# Designing a minibinder against a Kryptosalinivirus DUF5675 protein

The site on this DUF5675 domain-containing protein from Kryptosalinivirus posed a problem of mixed chemistry. Its strands presented aliphatic and aromatic side chains beside arginines and lysines, so a 91-residue helical minibinder had to cover greasy surface while accommodating positive charge. All structures and binding effects here were computed, with a prediction model judging each interface, and none was measured.

Target: MEQLLLYRTDYLAKGTRGVLFLPSGETVHTIENPWADNEPRVSCIPEGEYVCEPRPYYNGGYDTFHVTGVPNRSLILIHVGNTEKDVRGCIAVGLRKGTLGEYPAVLSSRDAFFDKFYPSVEDLSEFTLEVTSAKKIKPADLEEHISTETRIDI

Starting binder: MVREKLERYLKRLEYYKNNPKKFGMTIAQLAYAITTIDYVETVLNGRADELSKDHIRSVRKTVEYMIKEDPENAKVPKFIVKVLEFLEEIL

Structure prediction before any mutation:
């Protein structure tokens, strides 16, 4: 079974940045919602390991994968988008990091999705996605505090 | 010369990214090298306005934490910090 690794580099107040390591050996940049205690349609998903299965993204008009087995979550997709305002708990991909207004962003998202992400997985019946960081998953209130663990105050 | 310095930094970062086992790099170090390459390329391509000094500082602080937690394996993270500090200075 193929494994993809989403390494979150920044838990920011207006978005969560990462790098997604693909089976092709390529990478794409990611943007997700800020951590908000796993609140549906508001929070990025908890760190952990998940099975991903094919699923149409009807609103976008293309096929993708959904992340299954997330506690109390459904319809967590990997799809096209630029900032946390474009996703509701989902994972958006891009070729570059950027900023749009106050929001951390990924750019060239369609190219990242259709030229790198989807081609690397499109023939799979499933894959495993590991979501991790230098630090443990933190409740949203820990973004305001200093701890003895790897800390993300930003 | 800002451009020449960024080009040398980019070349070194790419050397690390393309040879992670040679340098004993962790996956975390690789992720931050890739992130830093993206920042340097953005500036070299005339798109520095797409970057946030505050976001770059946040990344630098996290890499500094990685150095503190694993000082025995800090060659690549120390270089990343050097590049991020330069980016913060010129932005």
């Amino acid at each position: 079974m193929e494994q993809l690794l989403l390494y979150r580099t920044d838990y920011l107040a207006k978005g969560t940045r990462g790098v997604l390591f693909l089976p092709s050996g390529e990478t794409v940049h990611t943007i997700e919602n800020p951590w908000a205690d796993n609140e549906p349609r508001v929070s990025c998903i908890p760190e952990g390991e998940y099975v991903c299965e094919p699923r149409p993204y009807y609103n976008g008009g293309y096929d993708t994968f959904h992340v299954t087995g997330v506690p109390n979550r459904s319809l967590i997709l990997i799809h096209v988008g630029n900032t946390e305002k474009d996703v509701r708990g989902c994972i958006a991909v891009g070729l570059r990091k950027g900023t749009l207004g106050e929001y951390p962003a990924v750019l060239s998202s369609r190219d990242a999705f259709f030229d790198k992400f989807y081609p690397s997985v499109e023939d799979l019946s499933e894959f495993t996605l590991e979501v991790t960081s230098a630090k443990k998953i933190k409740p949203a209130d820990l973004e305001e505090h200093i701890s003895t663990e790897t800390r993300i105050d930003i | 010369m800002v451009r020449e310095k960024l080009e040398r930094y980019l070349k070194r970062l790419e050397y690390y990214k393309n040879n992670p086992k040679k340098f004993g790099m962790t996956i975390a170090q690789l992720a931050y090298a890739i992130t830093t390459i993206d920042y340097v390329e953005t500036v070299l391509n005339g798109r520095a306005d797409e970057l946030s000094k505050d976001h770059i500082r946040s990344v630098r602080k996290t890499v500094e934490y990685m150095i503190k937690e694993d000082p025995e394996n800090a060659k690549v993270p120390k270089f990343i910090v050097k590049v991020l500090e330069f980016l913060e200075e010129i932005l």

Initially, binder helix 2 lay across target L5, Y7, V19 and F21, the following loop met target R96 and T99, and helix 3 reached target L12 and K135. Each design was made from, and compared with, the best so far, the incumbent.

## Design 1: D38S

Binder D38, in helix 2, packed against target H29, R96 and K97 and hydrogen-bonded to the K97 backbone. The variant was predicted to perform far worse than the incumbent. No reliable pose emerged; losing a carboxylate beside basic residues may have mattered in this background.

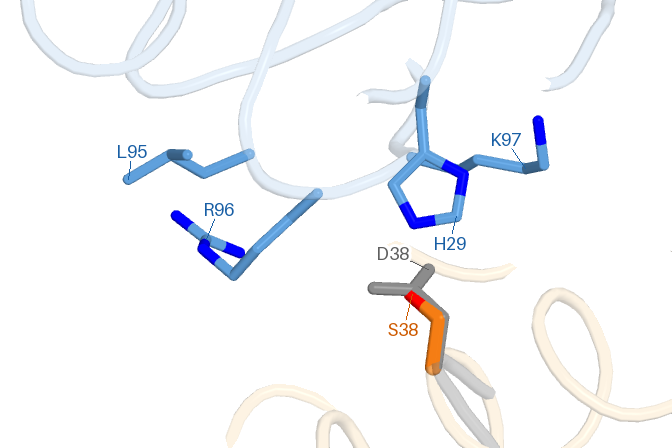
D38S near target H29, R96 and K97, with the old side chain gray, the new one orange and target residues blue. In every panel, a dashed line is a polar contact in that particular model; the text follows the consensus of the predictions, so the two can differ.

## Design 2: R47M

Binder loop residue R47 rested against target R96 despite their like charges. My guess from the modelling was that R47M greatly weakened binding. The binder could not be placed confidently. Guanidinium groups can stack, so the arginine pair may have been useful.

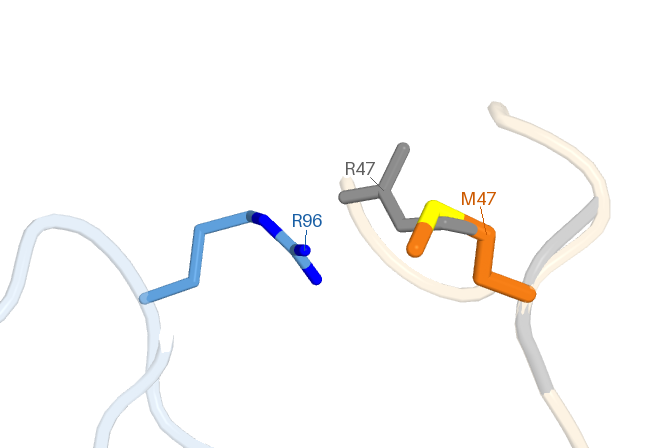
R47M beside target R96.

## Design 3: D38W

Tryptophan replaced the binder aspartate nestled against target H29, R96 and K97. Under D38W, the predicted interface became much weaker. There was no dependable pose, plausibly because an indole was too bulky for this polar spot.

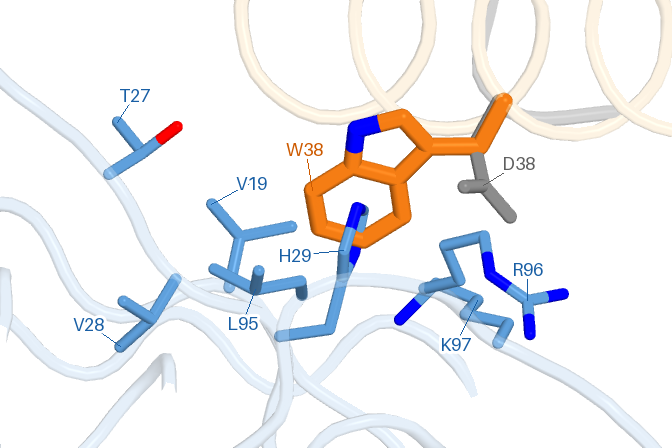
D38W near target H29, R96 and K97.

## Design 4: M66Q

Binder M66, in helix 3, had no consistent target contact. The computed effect of M66Q was strongly favorable, making this the incumbent. Q66 hydrogen-bonded to target Y7 and packed on target A134; its amide probably suited this edge better than methionine.

Elsewhere, binder Y39 replaced H55 as the hydrogen-bond partner of target R17, while binder E50 and V59 reached target L107 and D10, respectively. Binder I27 lost target Y7, and I34 lost target T27. The gain may therefore have reflected a broader resettling.

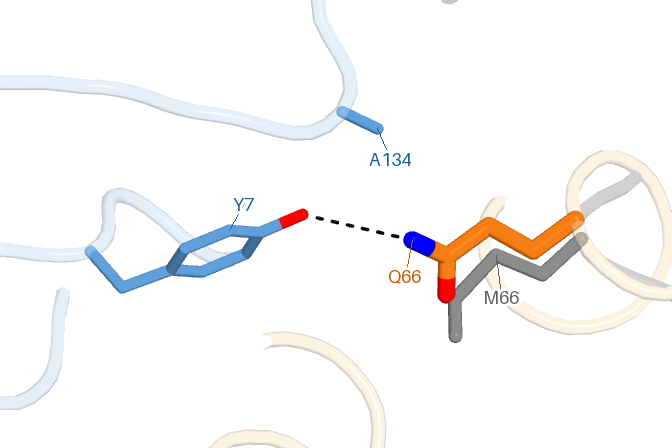
M66Q with target Y7 and A134.

## Design 5: D38S

With Q66 present, binder D38 still touched target H29 and R96 and bonded to the K97 backbone. The binder bearing D38S was expected to stick far less well than the incumbent. Again no convincing pose formed, so Q66 alone did not make serine acceptable.

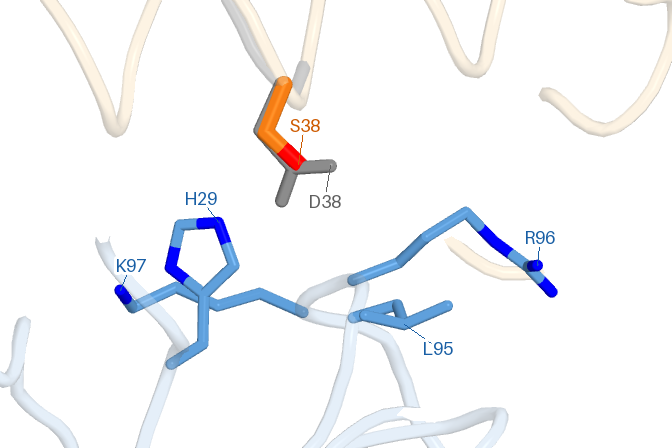
D38S among target H29, L95, R96 and K97.

## Design 6: E50A+L51M+Q66T

In the binder loop, E50 salt-bridged target R96, touched L107 and bonded through its backbone to T99, while L51 grazed target K97 and T99. Binder Q66 engaged target Y7 and A134. The variant was predicted to perform on par with the incumbent, which stayed.

A50 kept only the backbone bonds, M51 and T66 made glancing contacts, and binder Y65 regained target K135. Apparently neither the salt bridge nor the Q66 hydrogen bond was indispensable here.

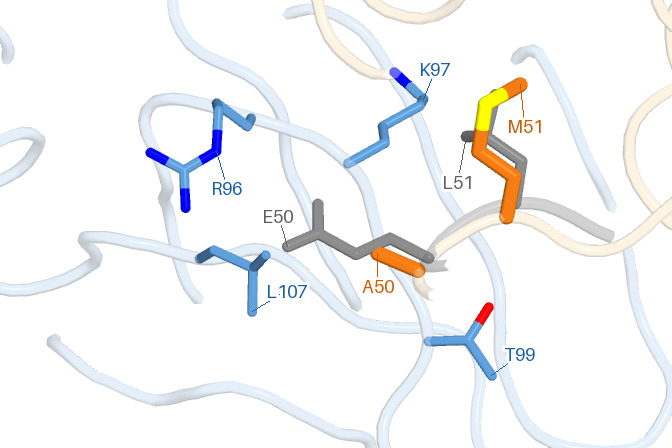
E50A+L51M near target R96, K97, T99 and L107.

## Design 7: D38F+S58L+V59F

Binder D38 sat against target H29, R96 and K97; in helix 3, S58 brushed target D10 and L12, and V59 packed on D10. My reading of the prediction was that the trio sharply weakened binding. No trustworthy pose resulted. F38 recalled the bulky tryptophan, but all three side chains had grown.

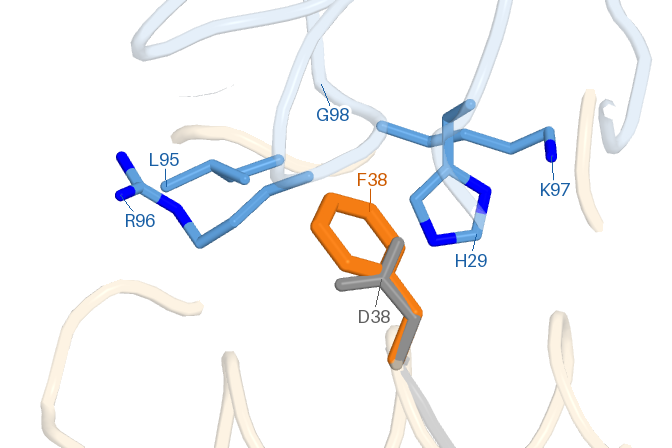
D38F near target H29, R96 and K97.

## Design 8: I27T+D38E+E50L

Binder I27 packed on target L5 and F21, while D38 and E50 flanked target R96. Under these mutations, the modelled interface became far weaker. The binder shifted, none of the new residues held a contact, and Q66 lost its bond to target Y7. A more polar residue against the hydrophobic patch may have contributed.

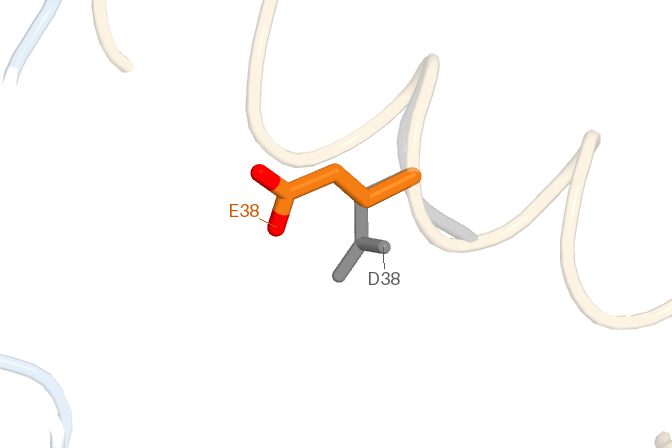
D38E with the old binder laid onto the new pose, and no target residue close enough to draw.

## Design 9: Y32F+D38E+Q66I

Binder Y32, in helix 2, packed on target Y7 and T9 and bonded to the T9 backbone; D38 and Q66 bonded to the target's K97 backbone and Y7, respectively. The computed effect was about neutral, leaving the incumbent in place.

All three hydrogen bonds disappeared, but F32 kept its packing, E38 touched target R96 and I66 touched target A134. Binder I34 and Y65 gained contacts, while V59 lost one. Packing seemingly compensated for the missing bonds.

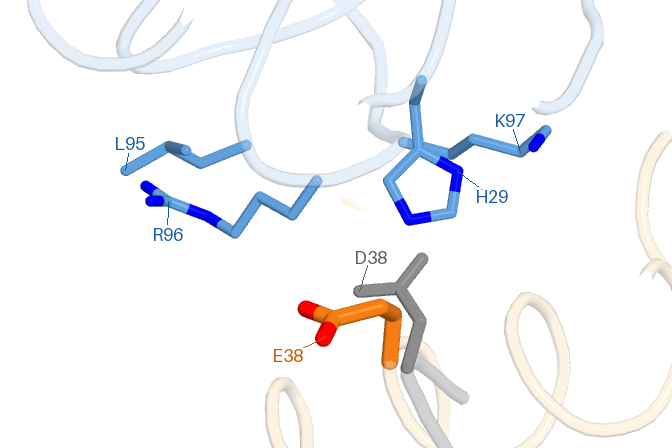
D38E beside target H29, R96 and K97.

## Design 10: I34V+Y65R+E69Y

Binder I34 lay on target V19 and F21; Y65 and E69, in helix 3, had no persistent contacts. This binder was expected to stick much less well than the incumbent. It found no confident placement. Valine may have underfilled the hydrophobic patch, though the mutations were not separated.

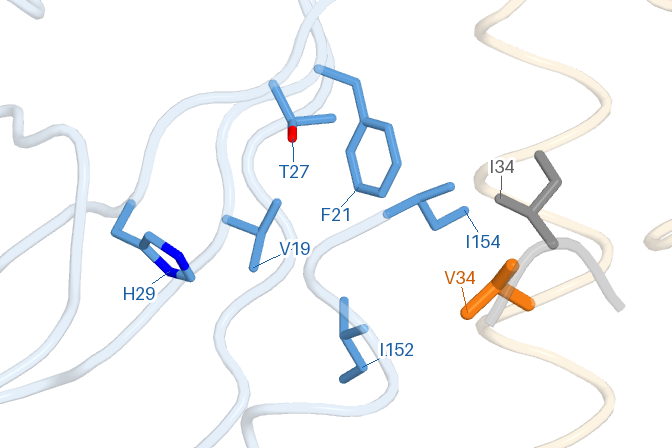
I34V near target V19, F21 and T27.

## Design 11: Y32N+E50R+L51V

Binder Y32 covered target Y7 and T9, E50 paired with target R96, and L51 skimmed target K97 and T99. The variant was predicted to perform far worse than the incumbent.

N32 and V51 scarcely reached the target. R50 kept the backbone bonds to target T99, while binder D38 and E41 took over salt-bridging target R96 and binder R47 moved away from it. Losing the aromatic ring and adding positive charge were both plausible causes.

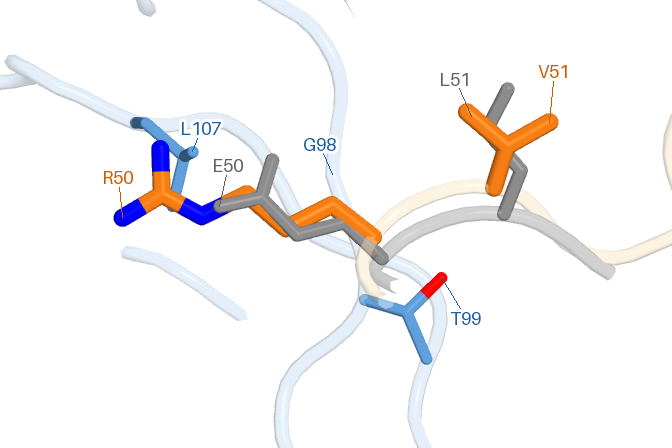
E50R+L51V near target G98, T99 and L107.

## Design 12: D38G+R47Y+Q66N

Binder D38 and R47 both touched target R96, and Q66 bonded to target Y7. My guess from the model was that these mutations severely weakened binding. The pose moved: G38 just grazed target K97, Y47 and N66 held no contacts, and binder Y32 left target T9. No single mutation could be blamed.

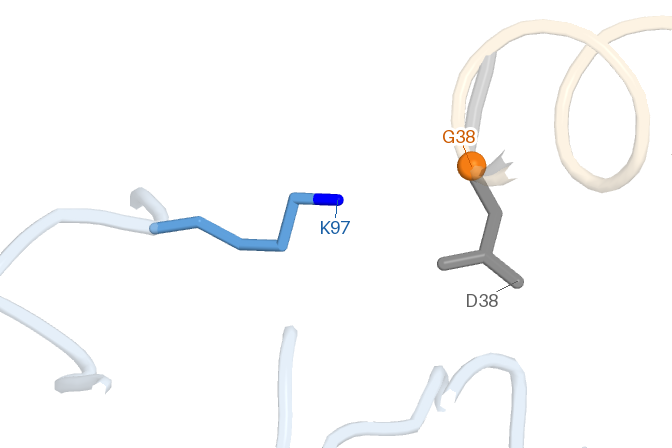
D38G near target K97.

## Design 13: Y15K+D38S+S58V

Binder Y15, in helix 1, had no lasting target contact; D38 met target H29, R96 and K97, and S58 brushed target D10 and L12. Under this combination, the predicted interface became stronger, and it became the incumbent.

S38 kept the hydrogen bond to the target K97 backbone, V58 packed on target L12, and binder I34 regained target T27. K15 made no steady contact. Valine against leucine was a plausible gain, but it was never isolated, and the contacts did not explain why serine was now tolerated.

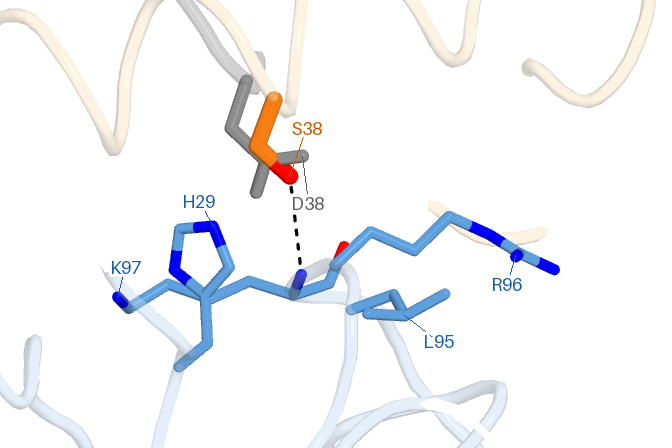
D38S with target H29, R96 and K97.

## Design 14: R47Y

Binder R47 still leaned on target R96. The computed effect of R47Y was strongly detrimental. Y47 found no stable contact, the binder shifted, and T35 and Q66 lost their bonds to target K97 and Y7, respectively. Together with R47M, this suggested that arginine helped hold the pose.

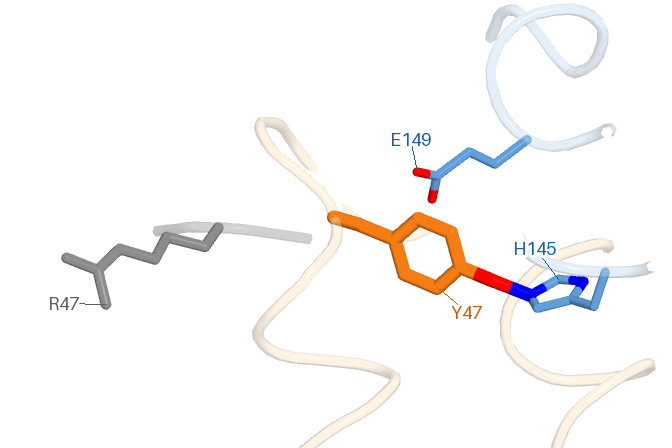
R47Y near target H145 and E149.

## Design 15: H55W

Binder H55, in helix 3, packed on target L12 and P104. The binder bearing H55W was expected to stick far less well than the incumbent. W55 kept both contacts, although binder T35 lost its bond to target K97. Crowding was possible, but the contacts hardly explained so large a drop.

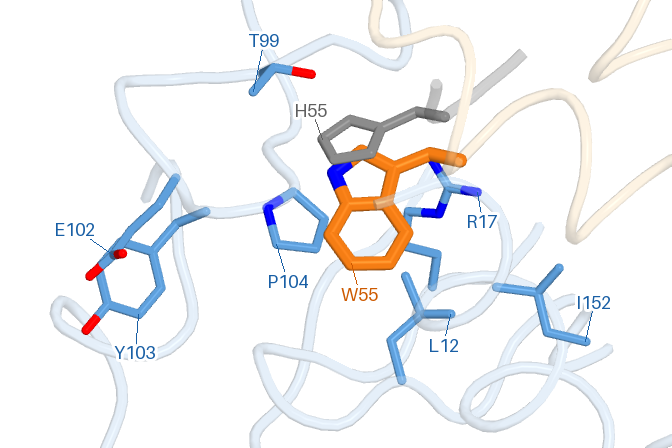
H55W near target L12, R17 and P104.

## Design 16: V58P+Y65H+E69L

Binder V58 packed on target L12 and Y65 on target K135, while E69 had no regular partner. The variant was predicted to perform much worse than the incumbent. No credible pose remained. Proline could have disrupted helix 3, though it was not tested alone.

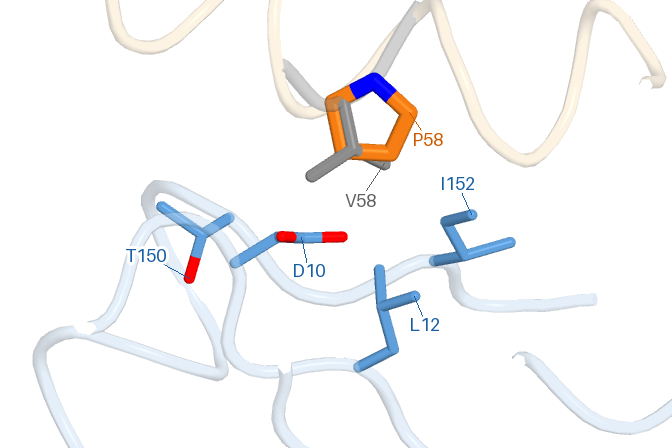
V58P near target D10 and L12.

## What this target wants

The best design was design 13, carrying Y15K+D38S+S58V+M66Q. Its interface was modelled confidently, and it was predicted to bind far better than the starting binder.

Final binder: MVREKLERYLKRLEKYKNNPKKFGMTIAQLAYAITTISYVETVLNGRADELSKDHIRVVRKTVEYQIKEDPENAKVPKFIVKVLEFLEEIL

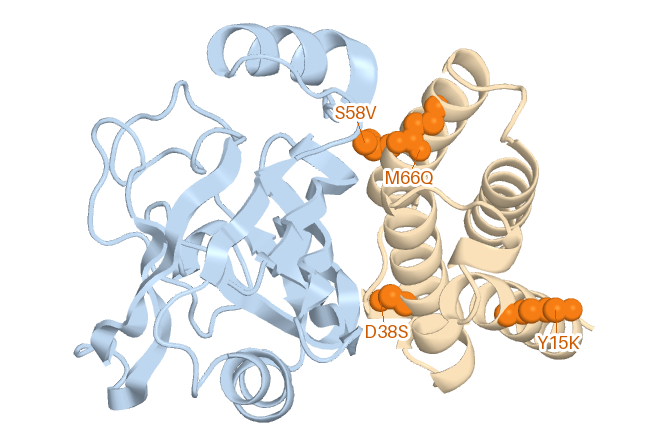
The final complex, with the target pale blue, the binder pale orange and side chains that differ from the start as orange spheres.

The predictions favored a nonpolar helix 2 face, with binder I27, A28, L30, A31 and I34 over target L5, Y7, V19 and F21, and an aromatic ring at 32. Binder T35, S38 and Y39 supplied hydrogen bonds to target K97 and R17. Position 38 accepted aspartate, and serine or glutamate only in certain combinations.

In the binder loop, they favored arginine at 47 and retained backbone bonds from 50 to target T99. In helix 3, they favored histidine at 55, valine at 58 within its combination, and glutamine over methionine at 66, where threonine and isoleucine were tolerated alongside other mutations.

The clearest things to avoid were tryptophan at binder 38 or 55 and replacing R47, even though it faced another arginine. Smaller side chains at 27, 32 or 34, arginine at 50 and proline at 58 were also suspect, on evidence from combinations only.